# Mutating a nanobody against a winged helix-turn-helix protein

The starting design is a 121-residue nanobody modelled against a winged helix-turn-helix domain-containing protein from Bacteroidota, with its CDR loops resting on a largely helical surface. Nothing here is measured: every structure and outcome is a computed prediction.

Target sequence, possibly one domain of the protein: HVQQLTEREACLIEYLYLNHNQLLKRDQILMSVWKKDDYFTGRSMDVFISRLRKYFNSDPKIKIESVRNIGLEFKIEKP

Starting binder, numbered sequentially along the chain: QVQLQESGGGLVQAGGSLRLSCAASRSSISSYRMNWYRQPPGMQRELVATIFIIGKLEYADSVKGRFTISRDRARNTVYLQMNSLKPEDTGVYYCNAEPFTLPRLSLEGYWGQGTQVTVSS

A model of the two together, with the target as the first chain:
Amino acid sequence: HVQQLTEREACLIEYLYLNHNQLLKRDQILMSVWKKDDYFTGRSMDVFISRLRKYFNSDPKIKIESVRNIGLEFKIEKP
Amino acid sequence: QVQLQESGGGLVQAGGSLRLSCAASRSSISSYRMNWYRQPPGMQRELVATIFIIGKLEYADSVKGRFTISRDRARNTVYLQMNSLKPEDTGVYYCNAEPFTLPRLSLEGYWGQGTQVTVSS
């Protein structure tokens, strides 16, 4: 837990958390966090999502689930 | 590790206004959820206002419509504009920076030293 998140990573995590358990379209996430939805921001988001999955790997109640060709859902399982 | 310093407190008459500042150093405020708390005399610290990393604003019901939180990224500073002040707004106001608030990734926030606000009738 000692790695400090970049500003973009922190913003992305916060956005996903504020919209947890909701399917978010890829362009919606890009426009909200990056303020644009071009090819390069899409590639950057994929790298950040991969990092976030590693951060949450040890917590089985948290999952970032991809829905092919649509978007992402930040799932938080309640006990 | 971000460091925070509040300023702008003081003595003001009921109905008056104050603007609090929270200057940050060593890290960008853009990486944190930024909060203002207050501690009235003899009471527990309570949340007053939040500006989320993405820019969403939230307020305690007791201050809605009277207080405004904002940030200036170029100055690395968060503000609390307090209008229509009431004696019950009296207390020490603290700036707080939170990296983020997931149950498993919650980190202790960073706090300023506080600034006294006194509202007289």
């Amino acid at each position: 837990h000692v790695q400090q998140l970049t500003e973009r990573e922190a913003c992305l995590i916060e956005y996903l958390y504020l919209n947890h358990n909701q399917l978010l379209k890829r362009d919606q996430i890009l426009m909200s966090v990056w303020k644009k939805d071009d090819y390069f921001t899409g590639r950057s988001m994929d790298v950040f999502i991969s990092r976030l999955r590693k951060y949450f790997n040890s917590d089985p109640k948290i999952k970032i689930e991809s829905v092919r060709n649509i978007g992402l859902e930040f799932k938080i399982e309640k006990p | 590790q971000v460091q925070l310093q509040e300023s702008g407190g003081g003595l003001v008459q009921a109905g008056g206004s104050l603007r609090l500042s929270c200057a940050a150093s060593r890290s960008s405020i853009s990486s944190y959820r930024m909060n203002w708390y207050r501690q009235p005399p003899g009471m527990q610290r309570e949340l007053v206002a939040t500006i989320f990393i993405i820019g969403k604003l939230e307020y305690a019901d007791s201050v809605k419509g009277r207080f405004t939180i904002s940030r200036d990224r170029a100055r690395n500073t968060v503000y609390l504009q307090m209008n229509s002040l009431k004696p019950e707004d009296t207390g020490v106001y603290y700036c707080n920076a939170e990296p983020f608030t997931l149950p498993r990734l919650s980190l202790e926030g960073y706090w300023g030293q506080g600034t006294q606000v006194t509202v007289s009738s």

In the binder's CDR2, F52 lies against target E14 and L18, I53 against target A10, C11 and E14, and I54 against target C11, Y15 and S32. The backbones of both isoleucines hydrogen-bond to E14. In CDR1, S30 meets target E7. In CDR3, F100 rests on target I13, L102 on target F56 and F74, and L105 on target F56. Every mutation is in the binder and is made on the running best.

## Y32->T/I53->Y

Y32 has no lasting contact with the target, while I53 sits against target A10, C11 and E14. How does predicted affinity change with Y32->T/I53->Y?

Prediction: It falls, and the starting design stays. The variant has no reliable bound pose. Tyrosine may be too bulky for the isoleucine's site, but either mutation could be responsible.

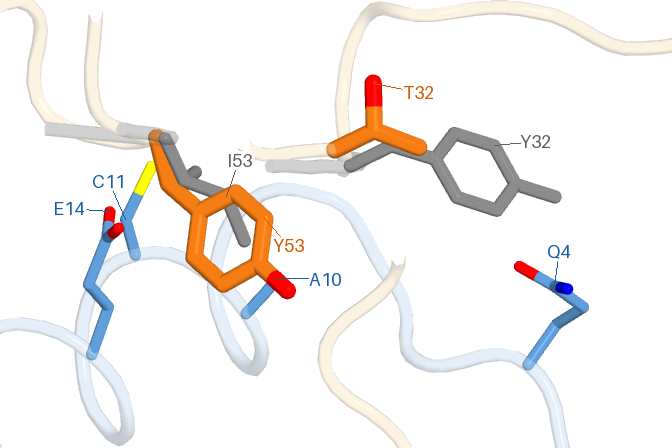
Y32->T/I53->Y near target Q4, A10, C11 and E14, with old side chains gray, new ones orange and target residues blue. Here and below, any dashes link polar atoms that lie close in one sampled model; the description keeps to bonds found in a majority of the models.

## F52->W

F52 leans on target E14 and L18. If you try the larger tryptophan here, what outcome do you anticipate?

Prediction: Essentially no change, so phenylalanine stays. W52 touches the same residues, suggesting that the extra ring fits but adds little.

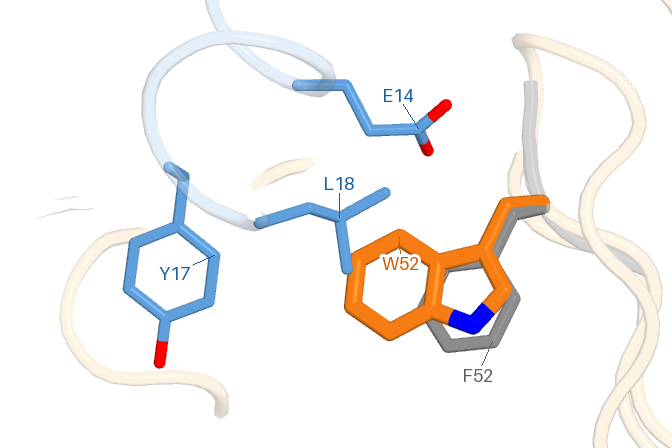
F52->W beside target E14, Y17 and L18.

## F100->Y

F100 in CDR3 rests on target I13. Does F100->Y, which adds a hydroxyl, give better affinity than the running best has?

Prediction: Yes, better affinity, and the mutation is carried forward. Y100 lies against target E14 and hydrogen-bonds to it. The likely benefit is a donor for the glutamate on a ring that can still pack.

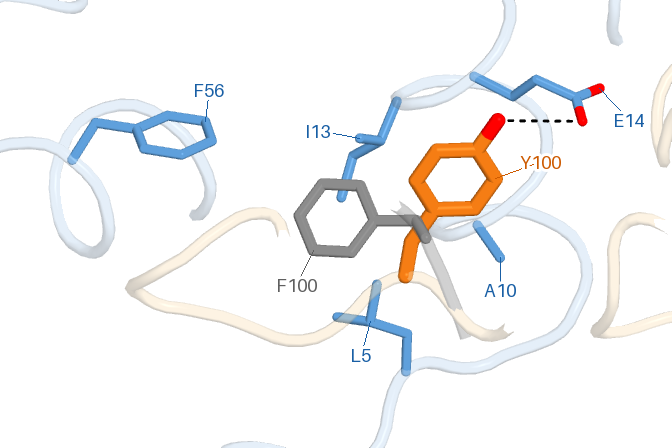
F100->Y among target L5, A10, I13, E14 and F56.

## F52->Y

The ring of F52 covers target E14 and L18. True or false: F52->Y would cost the binder some of its binding.

Prediction: False; binding is retained, and the running best is unchanged. Y52 keeps the same partners, and this hydroxyl apparently finds nothing useful to do.

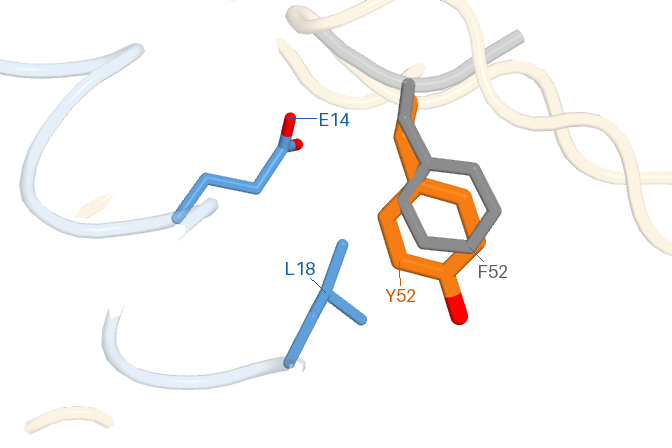
F52->Y beside target E14 and L18.

## I53->W

I53 fits against target A10, C11 and E14, with its backbone bonded to E14. If I53->W were made, would binding suffer?

Prediction: Yes, severely, so isoleucine stays. No dependable pose emerges. The large indole probably cannot fit against the helix without displacing CDR2, a reading consistent with the earlier variant carrying tyrosine here.

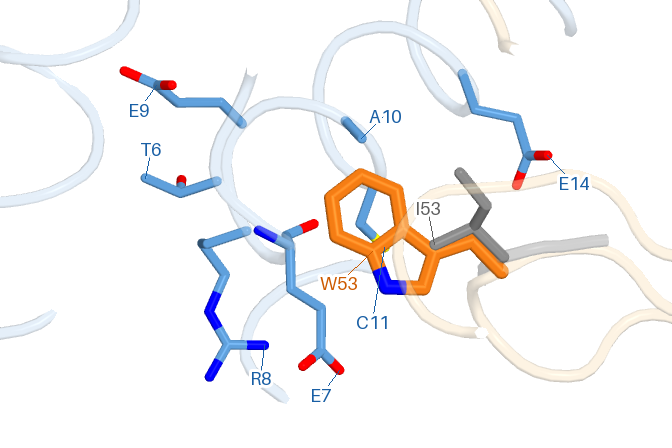
I53->W laid onto the earlier design's pose, near target E7, A10, C11 and E14.

## P103->I

P103 in CDR3 only grazes target H1, Y55 and F56. Can the P103->I variant out-bind the running best?

Prediction: No, it falls short and is dropped. I103 makes no persistent contact, and binder L105 loses its packing against target F56 and F74. Proline's restricted backbone may shape the loop so that this leucine can reach the target.

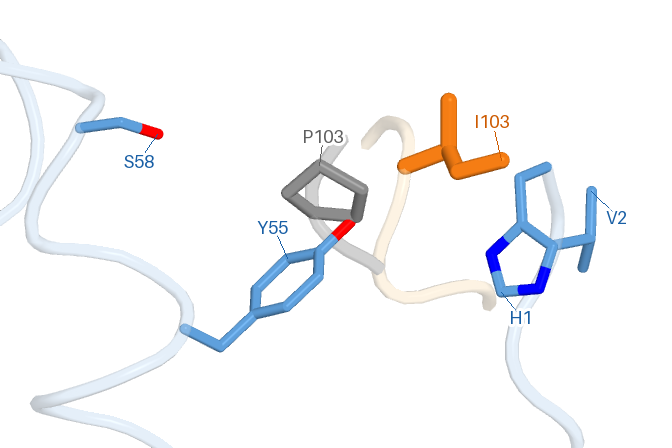
P103->I near target H1, V2, Y55 and S58.

## S31->L/I54->F

S31 in CDR1 brushes target L5, T6, E7 and A10. I54 contacts target C11, Y15 and S32 and bonds to E14 through its backbone. What happens to predicted affinity with S31->L/I54->F?

Prediction: It rises, and both mutations join Y100 in the running best. L31 settles against target E7. F54 lies on target E14, Y15 and L18, with backbone hydrogen bonds to E14 and K35. Elsewhere, binder R33 gains a salt bridge to target E14, Y100 reaches target Y17 and L105 reaches target I62, while binder T101 leaves target V2. The larger hydrophobic side chains may seat the whole binder more snugly, though neither can be credited alone.

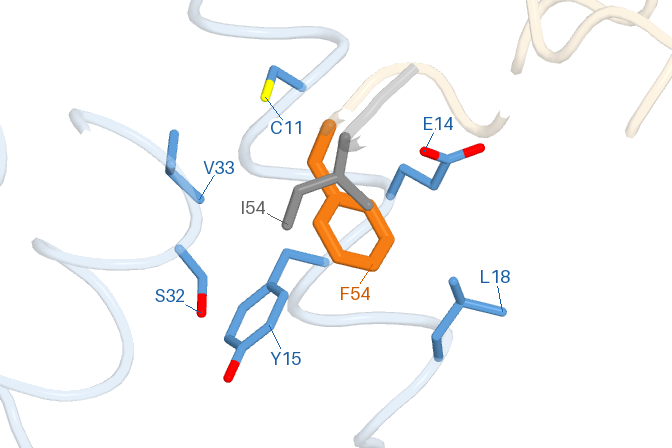
I54->F among target C11, E14, Y15, L18, S32 and V33.

## F54->Q

F54 now spans target E14, Y15 and L18 and bonds to E14 and K35. What would you expect for binding from F54->Q?

Prediction: A decline, so phenylalanine stays. Q54 keeps only the backbone bond to E14. Binder R33 loses its salt bridge, although T101 regains target V2. A flexible, polar amide seems a poor substitute for a ring on this partly hydrophobic patch.

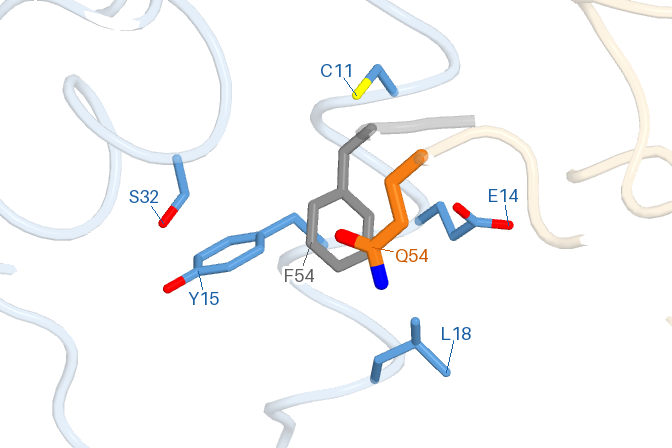
F54->Q among target C11, E14, Y15, L18 and S32.

## F52->E

F52 offers a nonpolar face to target E14 and L18. Does F52->E improve on the affinity of the running best?

Prediction: No, affinity is far poorer, and the variant is dropped. It has no convincing placement on the target. Glutamate removes the ring and would put a negative charge beside E14, both plausible costs.

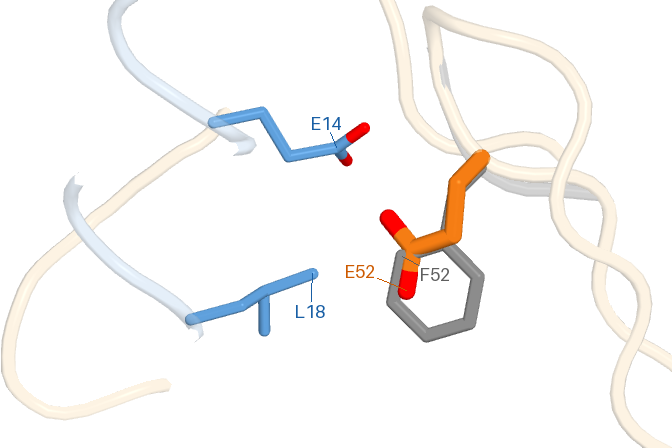
F52->E laid onto the earlier design's pose, beside target E14 and L18.

## F54->W/Y100->Q

F54 rests on target E14, Y15 and L18, and Y100 on target I13, E14 and Y17. True or false: F54->W/Y100->Q would cost some binding.

Prediction: True, a great deal is lost, and neither mutation is kept. The bound pose becomes uncertain. Tryptophan may crowd its site and glutamine may forfeit aromatic packing, but their effects cannot be separated.

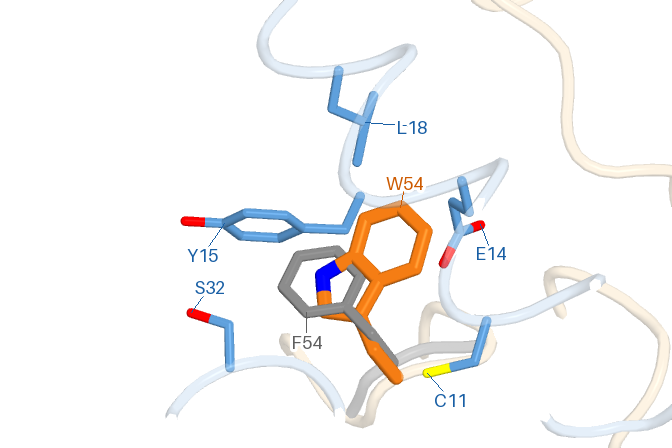
F54->W laid onto the earlier design's pose, among target C11, E14, Y15, L18 and S32.

## F54->A/L102->Q

F54 covers target E14, Y15 and L18, while L102 nestles among target L5, I13, Y55 and F56. Would binding suffer with F54->A/L102->Q?

Prediction: Yes, heavily, and the running best stands. No reliable complex is modelled. Alanine removes a ring and glutamine brings a polar group to a greasy site; either or both could explain the loss.

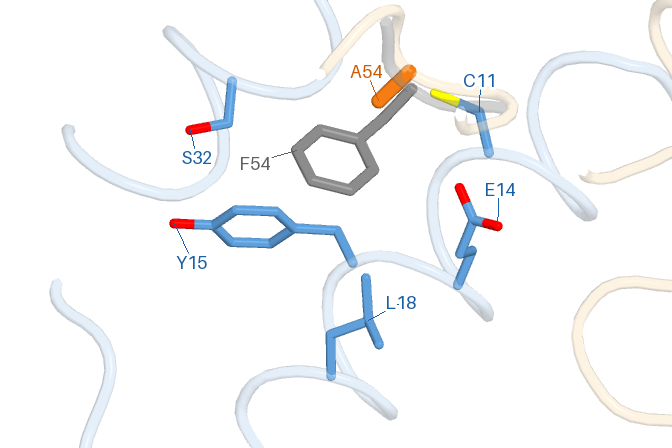
F54->A laid onto the earlier design's pose, among target C11, E14, Y15, L18 and S32.

## S28->R

S28 in CDR1 makes only glancing contact with target E7. Can the S28->R variant bind more tightly than the running best?

Prediction: No, it ties, and serine stays. R28 also just skims E7, forming no salt bridge. Opposite charges probably gain little at this edge of the interface.

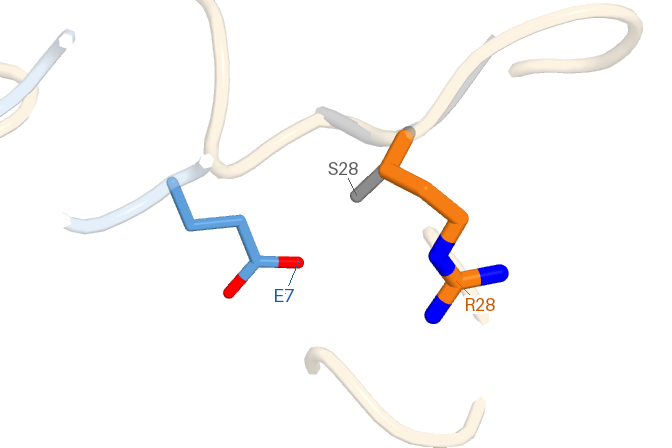
S28->R near target E7.

## R33->H

R33 in CDR1 forms a salt bridge with target E14. How does predicted affinity respond to R33->H?

Prediction: It falls sharply, so arginine stays. The variant cannot be placed with confidence. Histidine is shorter and mostly uncharged at neutral pH, so it probably cannot replace the ion pair.

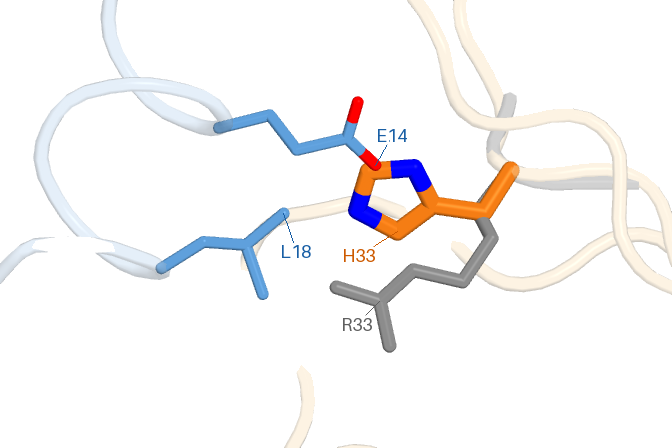
R33->H laid onto the earlier design's pose, near target E14 and L18.

## F52->K

F52 touches target L18 and the acidic E14. If you try a positively charged lysine here, what outcome do you anticipate?

Prediction: A steep decline, and the mutation is discarded. No trustworthy pose is found. Since both charges fare badly while tryptophan and tyrosine are tolerated, this position appears to need aromatic packing.

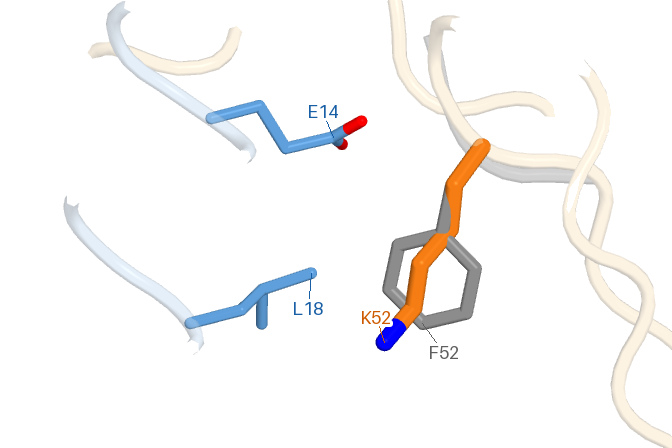
F52->K laid onto the earlier design's pose, beside target E14 and L18.

## P99->R

P99 in CDR3 has no consistent contact with the target. Does P99->R give better affinity than the running best has?

Prediction: Yes, better affinity, and this variant becomes the running best. R99 only brushes target Q4, so the contacts do not explain the gain. A change in loop flexibility or charge is possible.

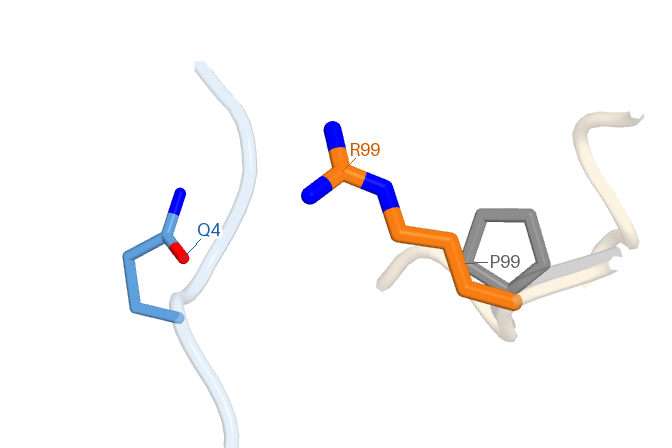
P99->R near target Q4.

## R33->H alongside R99

With R99 in the binder, R33 still pairs with target E14. True or false: R33->H would cost binding in this setting.

Prediction: True, binding is lost, and arginine again stays. The drop is less severe this time, and H33 hydrogen-bonds to E14. That bond seems only a partial replacement for the salt bridge.

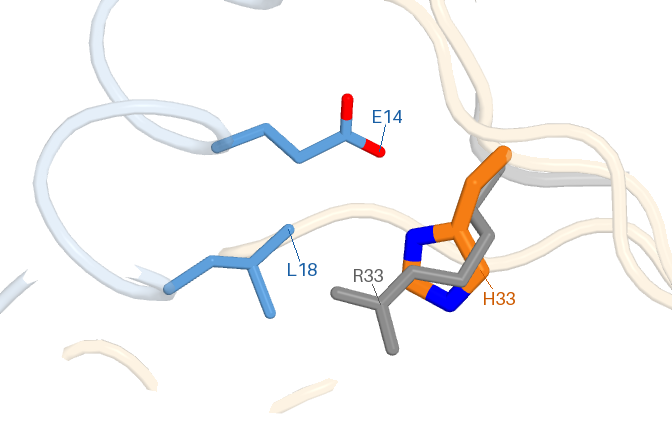
R33->H near target E14 and L18.

## L31->I

L31 lies against target T6 and E7. If L31->I were made, would binding suffer?

Prediction: No, it would hold steady, and leucine stays. I31 keeps target E7 and trades T6 for A10, while binder F54 picks up target C11. These similarly sized hydrophobic side chains appear interchangeable here.

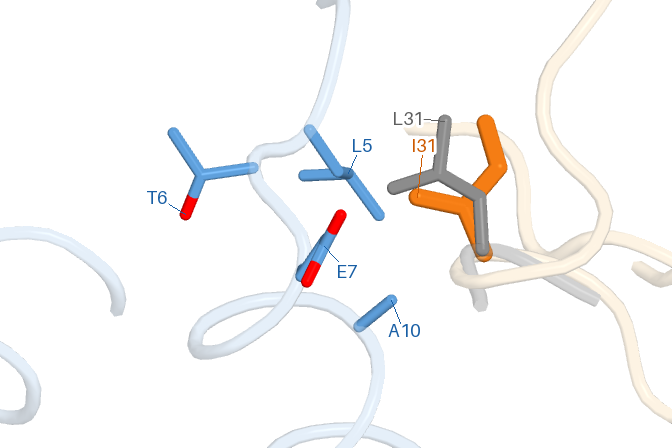
L31->I among target L5, T6, E7 and A10.

## The final design and what the target wants

The overall best carries S31->L/I54->F/P99->R/F100->Y. It is predicted to bind far better than the starting design, with a confidently modelled interface.

Final binder: QVQLQESGGGLVQAGGSLRLSCAASRSSISLYRMNWYRQPPGMQRELVATIFIFGKLEYADSVKGRFTISRDRARNTVYLQMNSLKPEDTGVYYCNAERYTLPRLSLEGYWGQGTQVTVSS

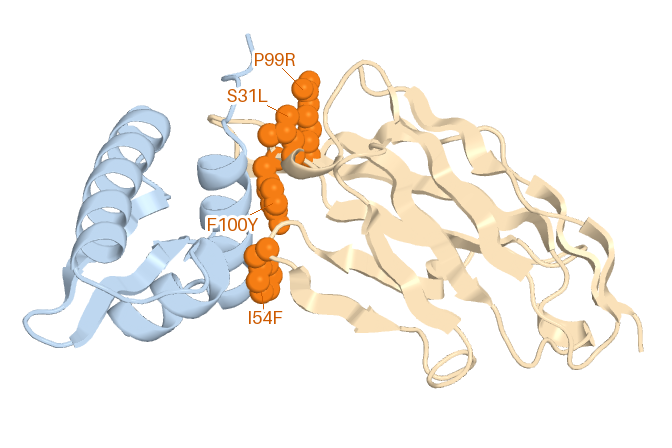
The whole final complex, with the target pale blue, the binder pale orange and side chains that differ from the start as orange spheres.

The predictions favor a binder that surrounds target E14. Binder R33 supplies the opposite charge, the backbones of I53 and F54 supply hydrogen bonds, and F52, I53, F54 and Y100 pack around it. Binder position 52 accepts phenylalanine, tyrosine or tryptophan, while 53 does best with the compact isoleucine. Phenylalanine is preferred to glutamine at 54. Tyrosine is preferred to phenylalanine at 100, although its hydrogen bond to E14 is not seen in the final model.

Nearby, binder L102 and L105 cover a hydrophobic patch around target F56, probably helped by binder P103. Leucine or isoleucine serves at binder position 31, and arginine is favored over proline at 99 for reasons that remain unclear.

The predictions argue against a charge at binder position 52, a large ring at 53, histidine at 33 and isoleucine at 103. Tryptophan or alanine at 54 and glutamine at 100 or 102 also look risky, though these appear only in paired mutations.